The target is the type I restriction enzyme R protein N terminus (HSDR_N) from Parafilimonas.

Target sequence: MTWKEQLLKAREKYMLAKYAGCRDFGVPFPKPYSDKTKNELIRCVYDFLKFNGHQVNKINPQGQCRLEKIQLANEGTANIHAVISGKSVYIEVECKATCDRLRPEQLKEKLRIETSGGLYIIVTNMEGFINSYEQSFPISTLQTK

Starting minibinder sequence: SRMLRRIIREVMEEFGVEDEELEREFLKLAKEIRKIFEDMPLEEIEFNIDEGNYEEIEEEYEEEMKEFMREFLRKKAKKYVKRNQ

Predicted complex (target, then binder):
Amino acid sequence: MTWKEQLLKAREKYMLAKYAGCRDFGVPFPKPYSDKTKNELIRCVYDFLKFNGHQVNKINPQGQCRLEKIQLANEGTANIHAVISGKSVYIEVECKATCDRLRPEQLKEKLRIETSGGLYIIVTNMEGFINSYEQSFPISTLQTK
Amino acid sequence: SRMLRRIIREVMEEFGVEDEELEREFLKLAKEIRKIFEDMPLEEIEFNIDEGNYEEIEEEYEEEMKEFMREFLRKKAKKYVKRNQ
């Protein structure tokens, strides 16, 4: 099953639970999902986590201008925060990463978060994210509800 | 609500249907469809705060809603006519 199929299946389950009428008129299609750009991949990850019932928030610099967003990226600040099976998870989206090695600022942020009991992960594509998610939170951890 | 009734009447006239019970059922379903499409733009606006094009996003979703609604209601009307022939 492709990552798009998994995401759409999770969405269908979520929509049917939220809107009873969808059993009759069907679930409206979302705008197409893609993991080819940073913003598109952030949307995919956010929606996947939401459709699976997790508390998830986009870490947008509230009221911040473009320069402030660049500074946060240079500091390794994550793009998404979620609570999954009681664990605080920070997700840094690097859609076009060419190296598995963390940048110094990302390593610093990872250490800061993980010494406090959280999890900091780098996501470069949606298939990789789903594999990491399933490995870190297998079905036995009751990650739904 | 005027837009939903207009869509419903246009579909019912297209199939030559006059049935108050069916019209009430269509309105109930149309309101549920509208609720979903009203929620969907709010989610997209949340991801596109920096772009400032909320009005354009809402217009796109309204047109998508109308198309989805017409398609569904036509399907229902066709089944109704077939069942009552």

All structures and binding effects here are computed predictions that would need confirming by experiment.

## Design 1

Problem: Does a binder with Glu44 to Tyr and Tyr61 to Gln bind the target better or worse than the parent sequence, the best design so far?

Solution: Neither; predicted binding is about the same, so the starting design remains the parent. Tyr44 gives up a salt bridge to target Lys31 but rests against Lys31 and Arg43, while Gln61 only grazes Lys31. Binder Glu64 now pairs with that lysine, which may compensate.

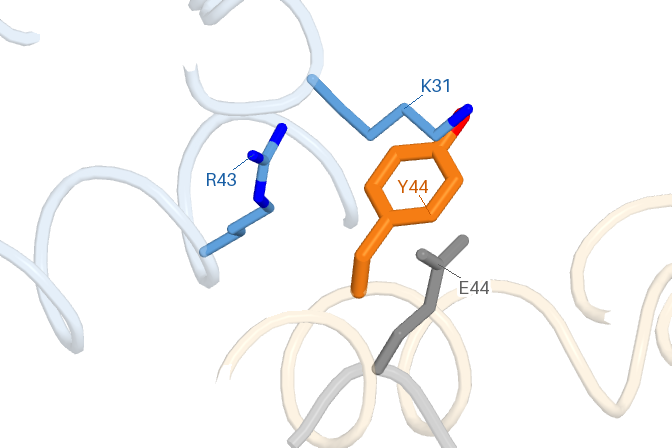
Binder Glu44 to Tyr is shown by target Lys31 and Arg43, with the old side chain gray, the new one orange and target residues blue. Dashes in these pictures mark polar contacts in a single prediction; some don't hold up in repeat predictions, and the text doesn't count them.

## Design 2

Problem: Do the binder substitutions Glu44 to Phe, Asp50 to Glu, Phe68 to Glu and Lys76 to Asp tend to improve or spoil binding?

Solution: They are predicted to spoil it badly. No reliable pose emerges, so explanations rest on the parent. Plausibly, Glu68 suits the nonpolar target Phe25 and Pro28 poorly, and Asp76 repels target Asp24, formerly a salt-bridge partner.

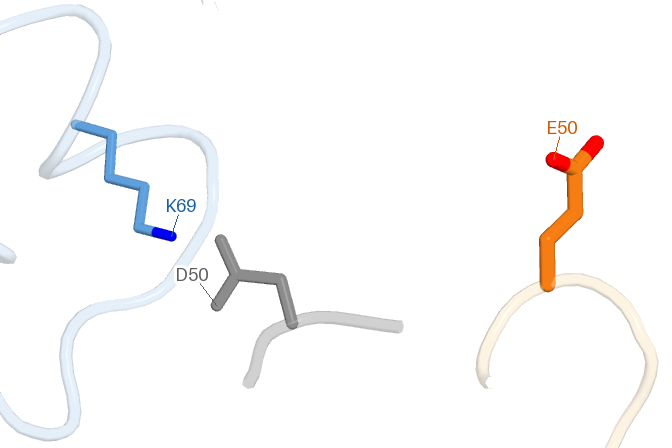
Binder Asp50 to Glu is overlaid on the parent pose near target Lys69.

## Design 3

Problem: Would binder Phe37 to Ile and Phe68 to Leu be a gain or a loss?

Solution: A large predicted loss, with no dependable placement. In the parent, both rings lie against target Pro28, and Phe68 also meets target Phe25. The replacements are still hydrophobic, suggesting that size or ring shape matters at one or both positions.

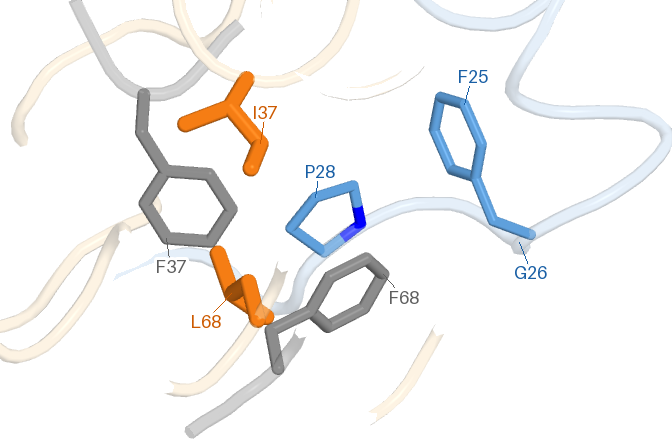
Binder Phe37 to Ile and Phe68 to Leu are overlaid on the parent pose near target Phe25 and Pro28.

## Design 4

Problem: Is binding impaired by binder Phe47 to Lys, Glu60 to Arg, Phe72 to Ile and Lys76 to Arg?

Solution: Yes, severely, the prediction says, and the pose is uncertain. Arg60 puts a positive charge where glutamate paired with target Lys31. Rings that covered target Tyr46 and Phe25 also disappear, so no single substitution can be blamed.

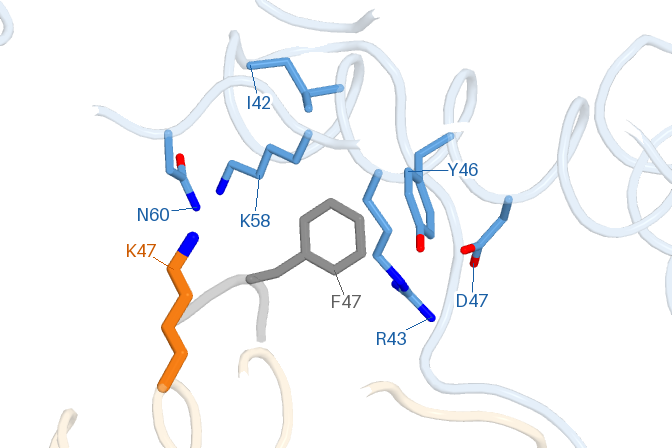
Binder Phe47 to Lys is overlaid on the parent pose near target Arg43, Tyr46 and Lys58.

## Design 5

Problem: Should a binder with Leu29 to Phe, Lys35 to Phe, Phe68 to Val and Lys76 to His bind worse than the parent sequence?

Solution: Yes, it is expected to bind far worse, and no trustworthy pose is found. Valine may be too short to cover target Phe25 and Pro28, and mostly neutral histidine is a poor salt-bridge partner for target Asp24.

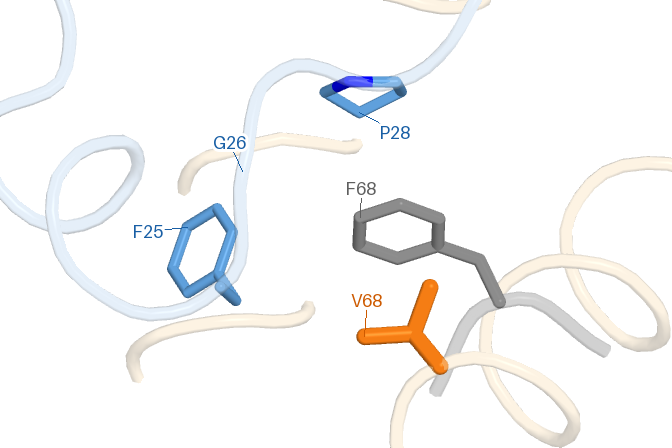
Binder Phe68 to Val is overlaid on the parent pose near target Phe25 and Pro28.

## Design 6

Problem: Do binder Met40 to Leu and Tyr61 to His leave binding intact?

Solution: Yes, predicted binding is essentially untouched, and the parent stays. Leu40 settles against target Met15, while His61 loses hold of target Lys31. Binder Glu64 replaces Glu44 in a salt bridge to that lysine, so gains and losses may cancel.

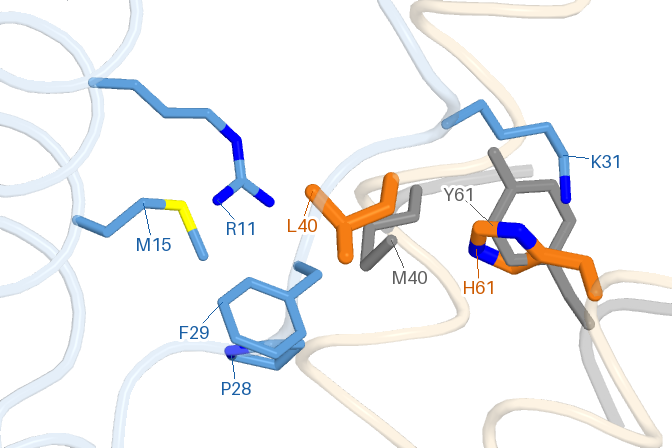
Binder Met40 to Leu and Tyr61 to His appear with target Met15 and Lys31.

## Design 7

Problem: Does a binder with Glu32 to Asp and Phe37 to Met bind better or worse than the parent sequence?

Solution: Worse; modelled binding drops. The shorter Asp32 scarcely reaches target Phe25, and Met37 lacks the ring's steady contact with target Pro28. Thinner cover of this nonpolar patch is a likely cause, though binder Glu60 also loses its salt bridge to target Lys31.

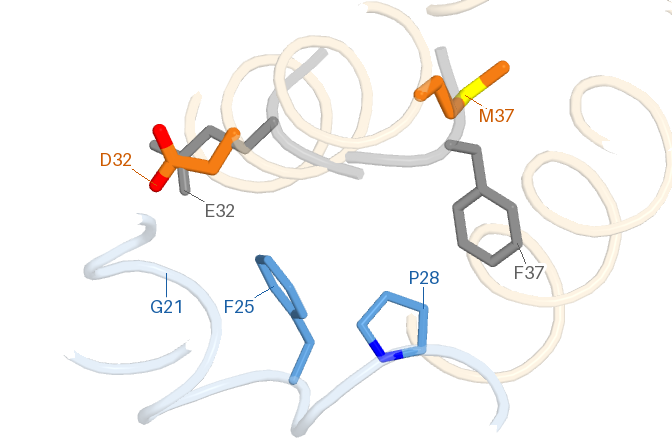
Binder Glu32 to Asp and Phe37 to Met appear with target Phe25 and Pro28.

## Design 8

Problem: Do binder Phe47 to Leu and Tyr61 to Leu tend to improve or spoil binding?

Solution: They spoil predicted binding heavily, leaving no credible pose. In the parent, Phe47 nestles among target Ile42, Arg43, Tyr46 and Lys58, and Tyr61 lies along target Lys31. Leucine may fit one or both sites poorly, but the effects cannot be separated.

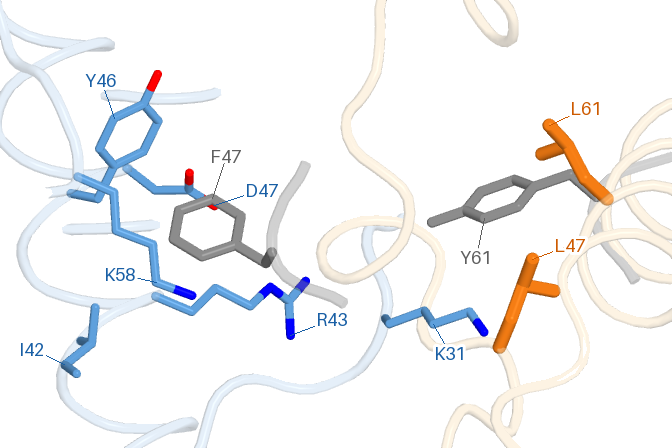
Binder Phe47 to Leu and Tyr61 to Leu are overlaid on the parent pose near target Lys31 and Tyr46.

## Design 9

Problem: Would binder Ile36 to Val and Asp50 to Glu be a gain or a loss?

Solution: A predicted gain, and this becomes the parent sequence. The smaller Val36, in the second helix, still meets target Tyr19, Phe25 and Pro28. Loop residue Glu50 loses the salt bridge to target Lys69 and merely brushes Gln62. These contacts do not explain the improvement.

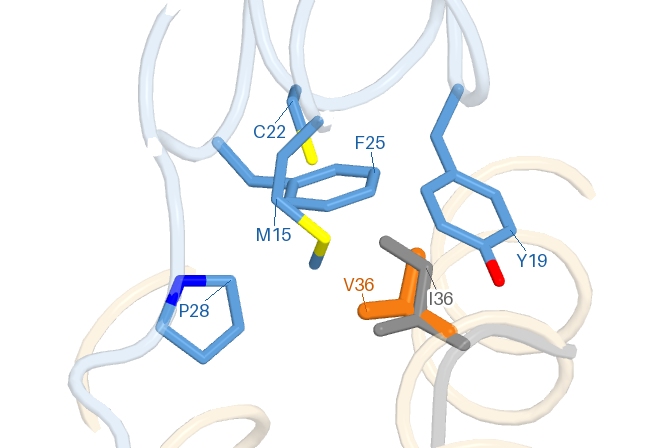
Binder Ile36 to Val appears with target Tyr19, Phe25 and Pro28.

## Design 10

Problem: Is binding impaired by binder Lys35 to Glu and Val36 to Phe?

Solution: Yes, computed binding is greatly impaired. Phe36 keeps target Phe25 and Pro28 but trades Tyr19 for Gly21 and Cys22, while Glu35 makes no lasting contact. The binder shifts, perhaps to accommodate the ring, losing its hydrogen bond to target Tyr19 and salt bridge to Lys50.

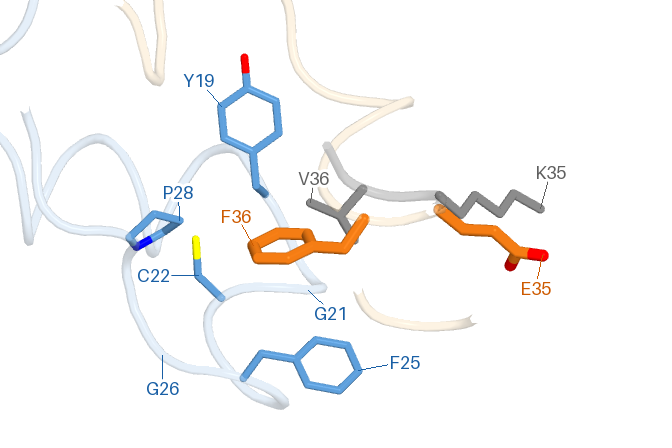
Binder Lys35 to Glu and Val36 to Phe appear near target Tyr19, Cys22 and Phe25, with the parent overlaid on the new pose.

## Design 11

Problem: Should a binder with Phe47 to Ala, Ile49 to Pro, Lys76 to Arg and Lys79 to Glu bind worse than the parent sequence?

Solution: No, it is predicted to bind better, and all four substitutions carry forward. Ala47 retains only target Arg43 and Tyr46, but loop residue 49, now proline, moves from target Gln62 to Asn39 and Ile42. Arg76 keeps the salt bridge to target Asp24, and Glu79 has no steady partner. The new loop packing and an added salt bridge from binder Glu43 to target Lys18 may outweigh the missing ring.

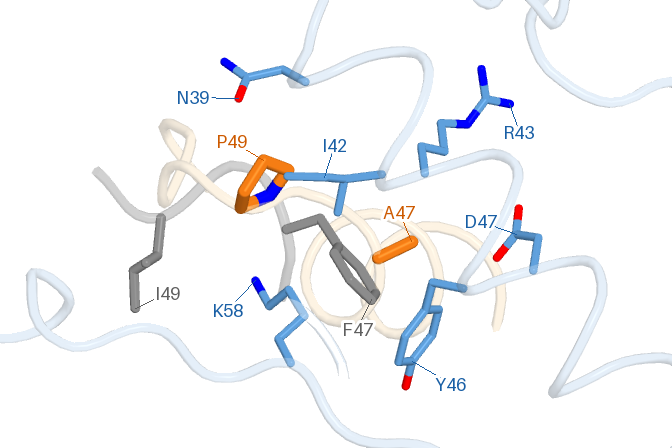
Binder Phe47 to Ala and Ile49 to Pro appear near target Asn39, Ile42 and Tyr46, with the parent overlaid on the new pose.

## Design 12

Problem: Do binder Asp39 to Ile, Glu46 to Arg, Asn48 to Lys and Glu51 to Leu leave binding intact?

Solution: No, predicted binding falls sharply, and the pose moves. Ile39 cannot keep aspartate's hydrogen bond to target Tyr19, Arg46 loses target Tyr46 and Lys58, and Lys48 only skims Lys58. Added positive charge probably suits this lysine-rich surface poorly.

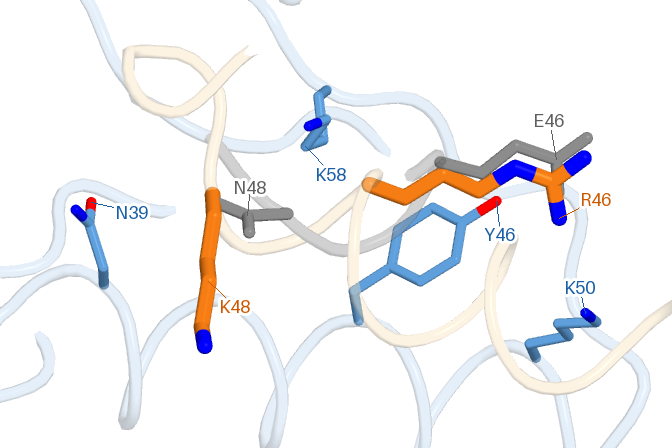
Binder Glu46 to Arg and Asn48 to Lys appear with target Tyr46, Lys50 and Lys58.

## Design 13

Problem: Does a binder with Pro41 to Ala and Ala47 to Phe bind better or worse than the parent sequence?

Solution: Better; modelled binding improves, making this the new parent. Restored Phe47 again contacts target Ile42 and Lys58 as well as Arg43 and Tyr46, and binder Asn48 gains a hydrogen bond to Lys58. Ala41 makes no steady target contact but may favor the helix, so either substitution could contribute.

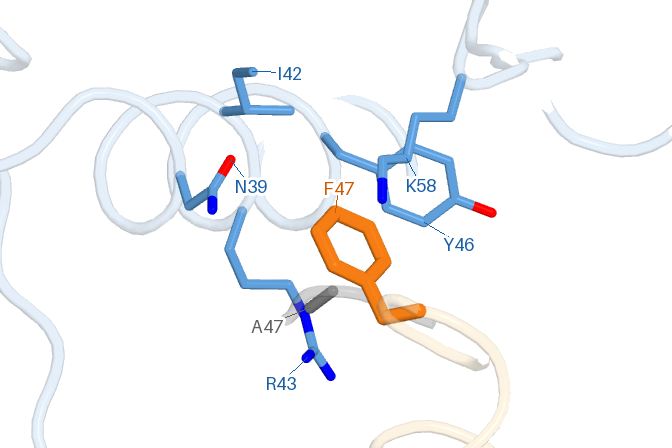
Binder Ala47 to Phe appears near target Ile42, Tyr46 and Lys58, with the parent overlaid on the new pose.

## Design 14

Problem: Do binder Leu29 to His and Glu50 to Lys tend to improve or spoil binding?

Solution: They seem to do neither in the prediction, and are not kept. His29 leans more fully on target Asp24. Binder Lys50 loses the salt bridge that Glu50 makes to target Lys69 in this parent, suggesting that the pairing is dispensable or offset.

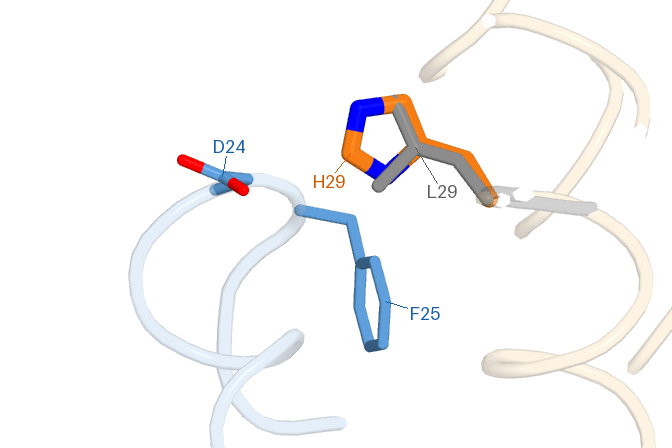
Binder Leu29 to His appears with target Asp24 and Phe25.

## Design 15

Problem: Would binder Leu29 to Ser and Met40 to Gln be a gain or a loss?

Solution: Neither one, as computed, so the parent stands. Leu29 has only glancing contacts to lose, and Gln40 loosens methionine's contact with target Pro28. Both positions seem peripheral enough to accept polar side chains.

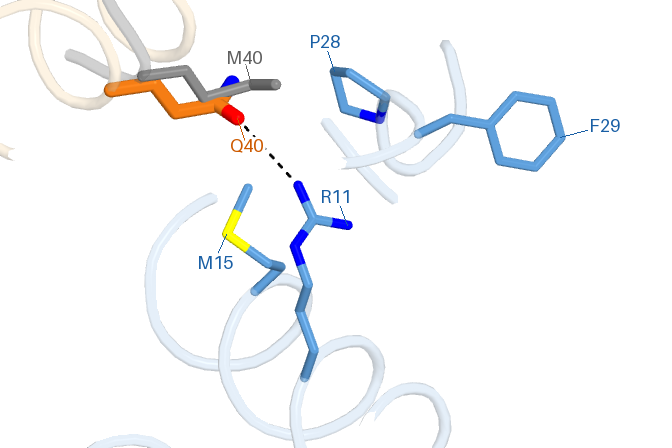
Binder Met40 to Gln appears with target Arg11, Met15 and Pro28.

## Design 16

Problem: Is binding impaired by binder Leu29 to Ile and Phe68 to Tyr?

Solution: No, predicted binding is preserved, and the parent is unchanged. Ile29 stays marginal. Tyr68 still covers target Phe25 and Pro28 and adds a hydrogen bond to the Phe25 backbone. Set beside the designs carrying Glu, Leu or Val here, this suggests that the aromatic ring matters.

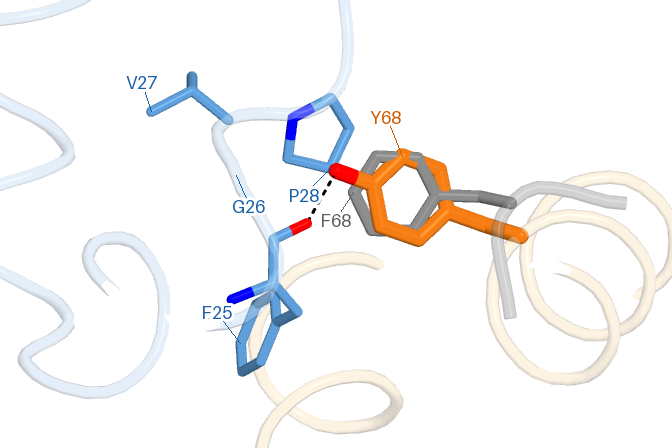
Binder Phe68 to Tyr appears with target Phe25 and Pro28.

## Design 17

Problem: Should a binder with Phe47 to Asn and Glu64 to Ser bind worse than the parent sequence?

Solution: Yes, weaker binding is expected. Asn47 hydrogen-bonds to target Lys58 but gives up the ring's broad packing. Ser64 loses a salt bridge to target Lys31, although binder Glu44 gains one. Either loss could contribute.

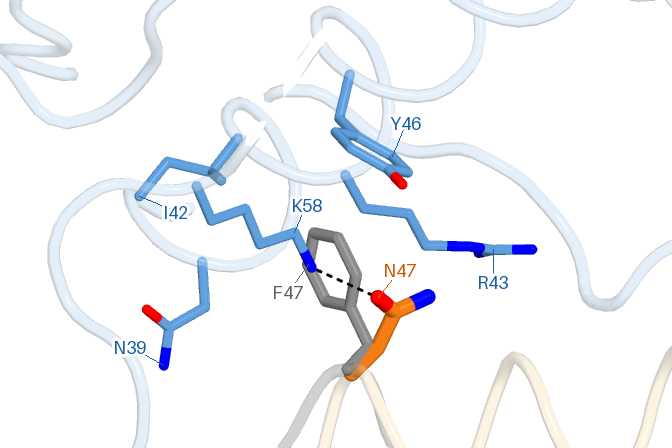
Binder Phe47 to Asn appears with target Ile42, Tyr46 and Lys58.

## Design 18

Problem: Do binder Glu32 to Gln and Met40 to Ile leave binding intact?

Solution: Yes, modelled binding hardly changes, and the parent is retained. Gln32 rests on target Phe25 as glutamate does, so charge seems unnecessary there. Ile40 leaves target Pro28 and only brushes Arg11 and Met15.

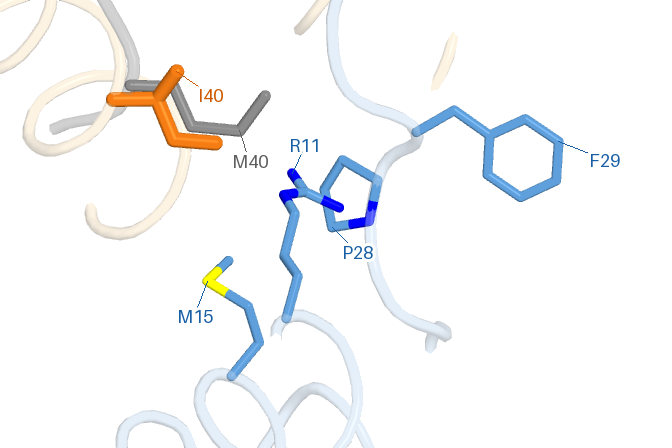
Binder Met40 to Ile appears with target Arg11, Met15 and Pro28.

## Design 19

Problem: Does a binder with Glu32 to Leu and Phe47 to Tyr bind better or worse than the parent sequence?

Solution: Neither; the prediction is about the same, and the substitutions are not adopted. Leu32 maintains contact with target Phe25. Tyr47 loses target Ile42 but keeps Arg43, Tyr46 and Lys58 and hydrogen-bonds to the Arg43 backbone, so either ring appears to serve.

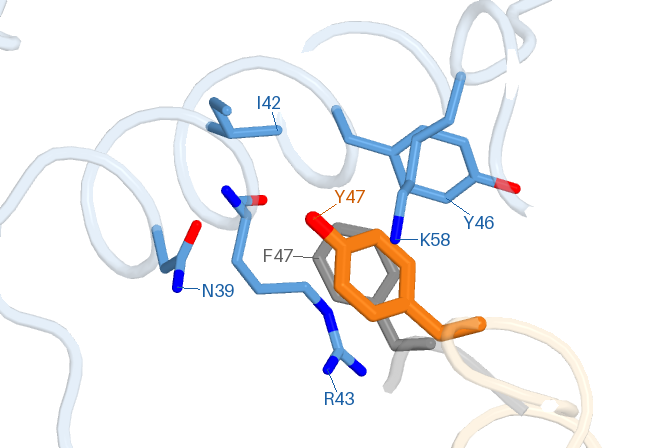
Binder Phe47 to Tyr appears with target Arg43, Tyr46 and Lys58.

## What the target wants

Design 13 is the best overall, with predicted binding far better than at the start. It carries Ile36 to Val, Pro41 to Ala, Ile49 to Pro, Asp50 to Glu, Lys76 to Arg and Lys79 to Glu.

Final sequence: SRMLRRIIREVMEEFGVEDEELEREFLKLAKEIRKVFEDMALEEIEFNPEEGNYEEIEEEYEEEMKEFMREFLRKRAKEYVKRNQ

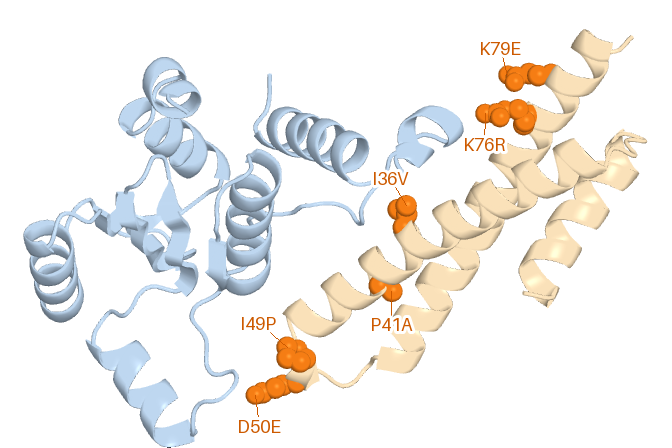
The final complex shows the target in pale blue, the binder in pale orange and side chains that differ from the start as orange spheres.

Because substitutions always come in groups, preferences at single positions are inferences. The predictions favor close nonpolar cover of target Phe25 and Pro28, supplied by binder Ile33, Val36 and Phe37 in the second helix and Phe68 and Phe72 in the third. Position 36 seems to need a compact side chain, and 37 and 68 aromatic ones. At a second patch, around target Ile42, Arg43, Tyr46 and Lys58, they favor Phe or Tyr at binder position 47 with Pro49 nearby, although Ala47 is workable in that setting.

Around these patches, the predictions favor acidic binder residues: Asp39 for target Tyr19, Glu43 for target Lys18 and Lys50, and Glu60 and Glu64 for target Lys31. Binder positions 29, 40 and 50 tolerate variety, and 32 accepts Glu, Gln or Leu. The changes to avoid, on these predictions, are a bulky ring at 36, loss of the rings at 37 or 68, an acid at 76 facing target Asp24, and positive charge at binder positions 46 to 48 or 60.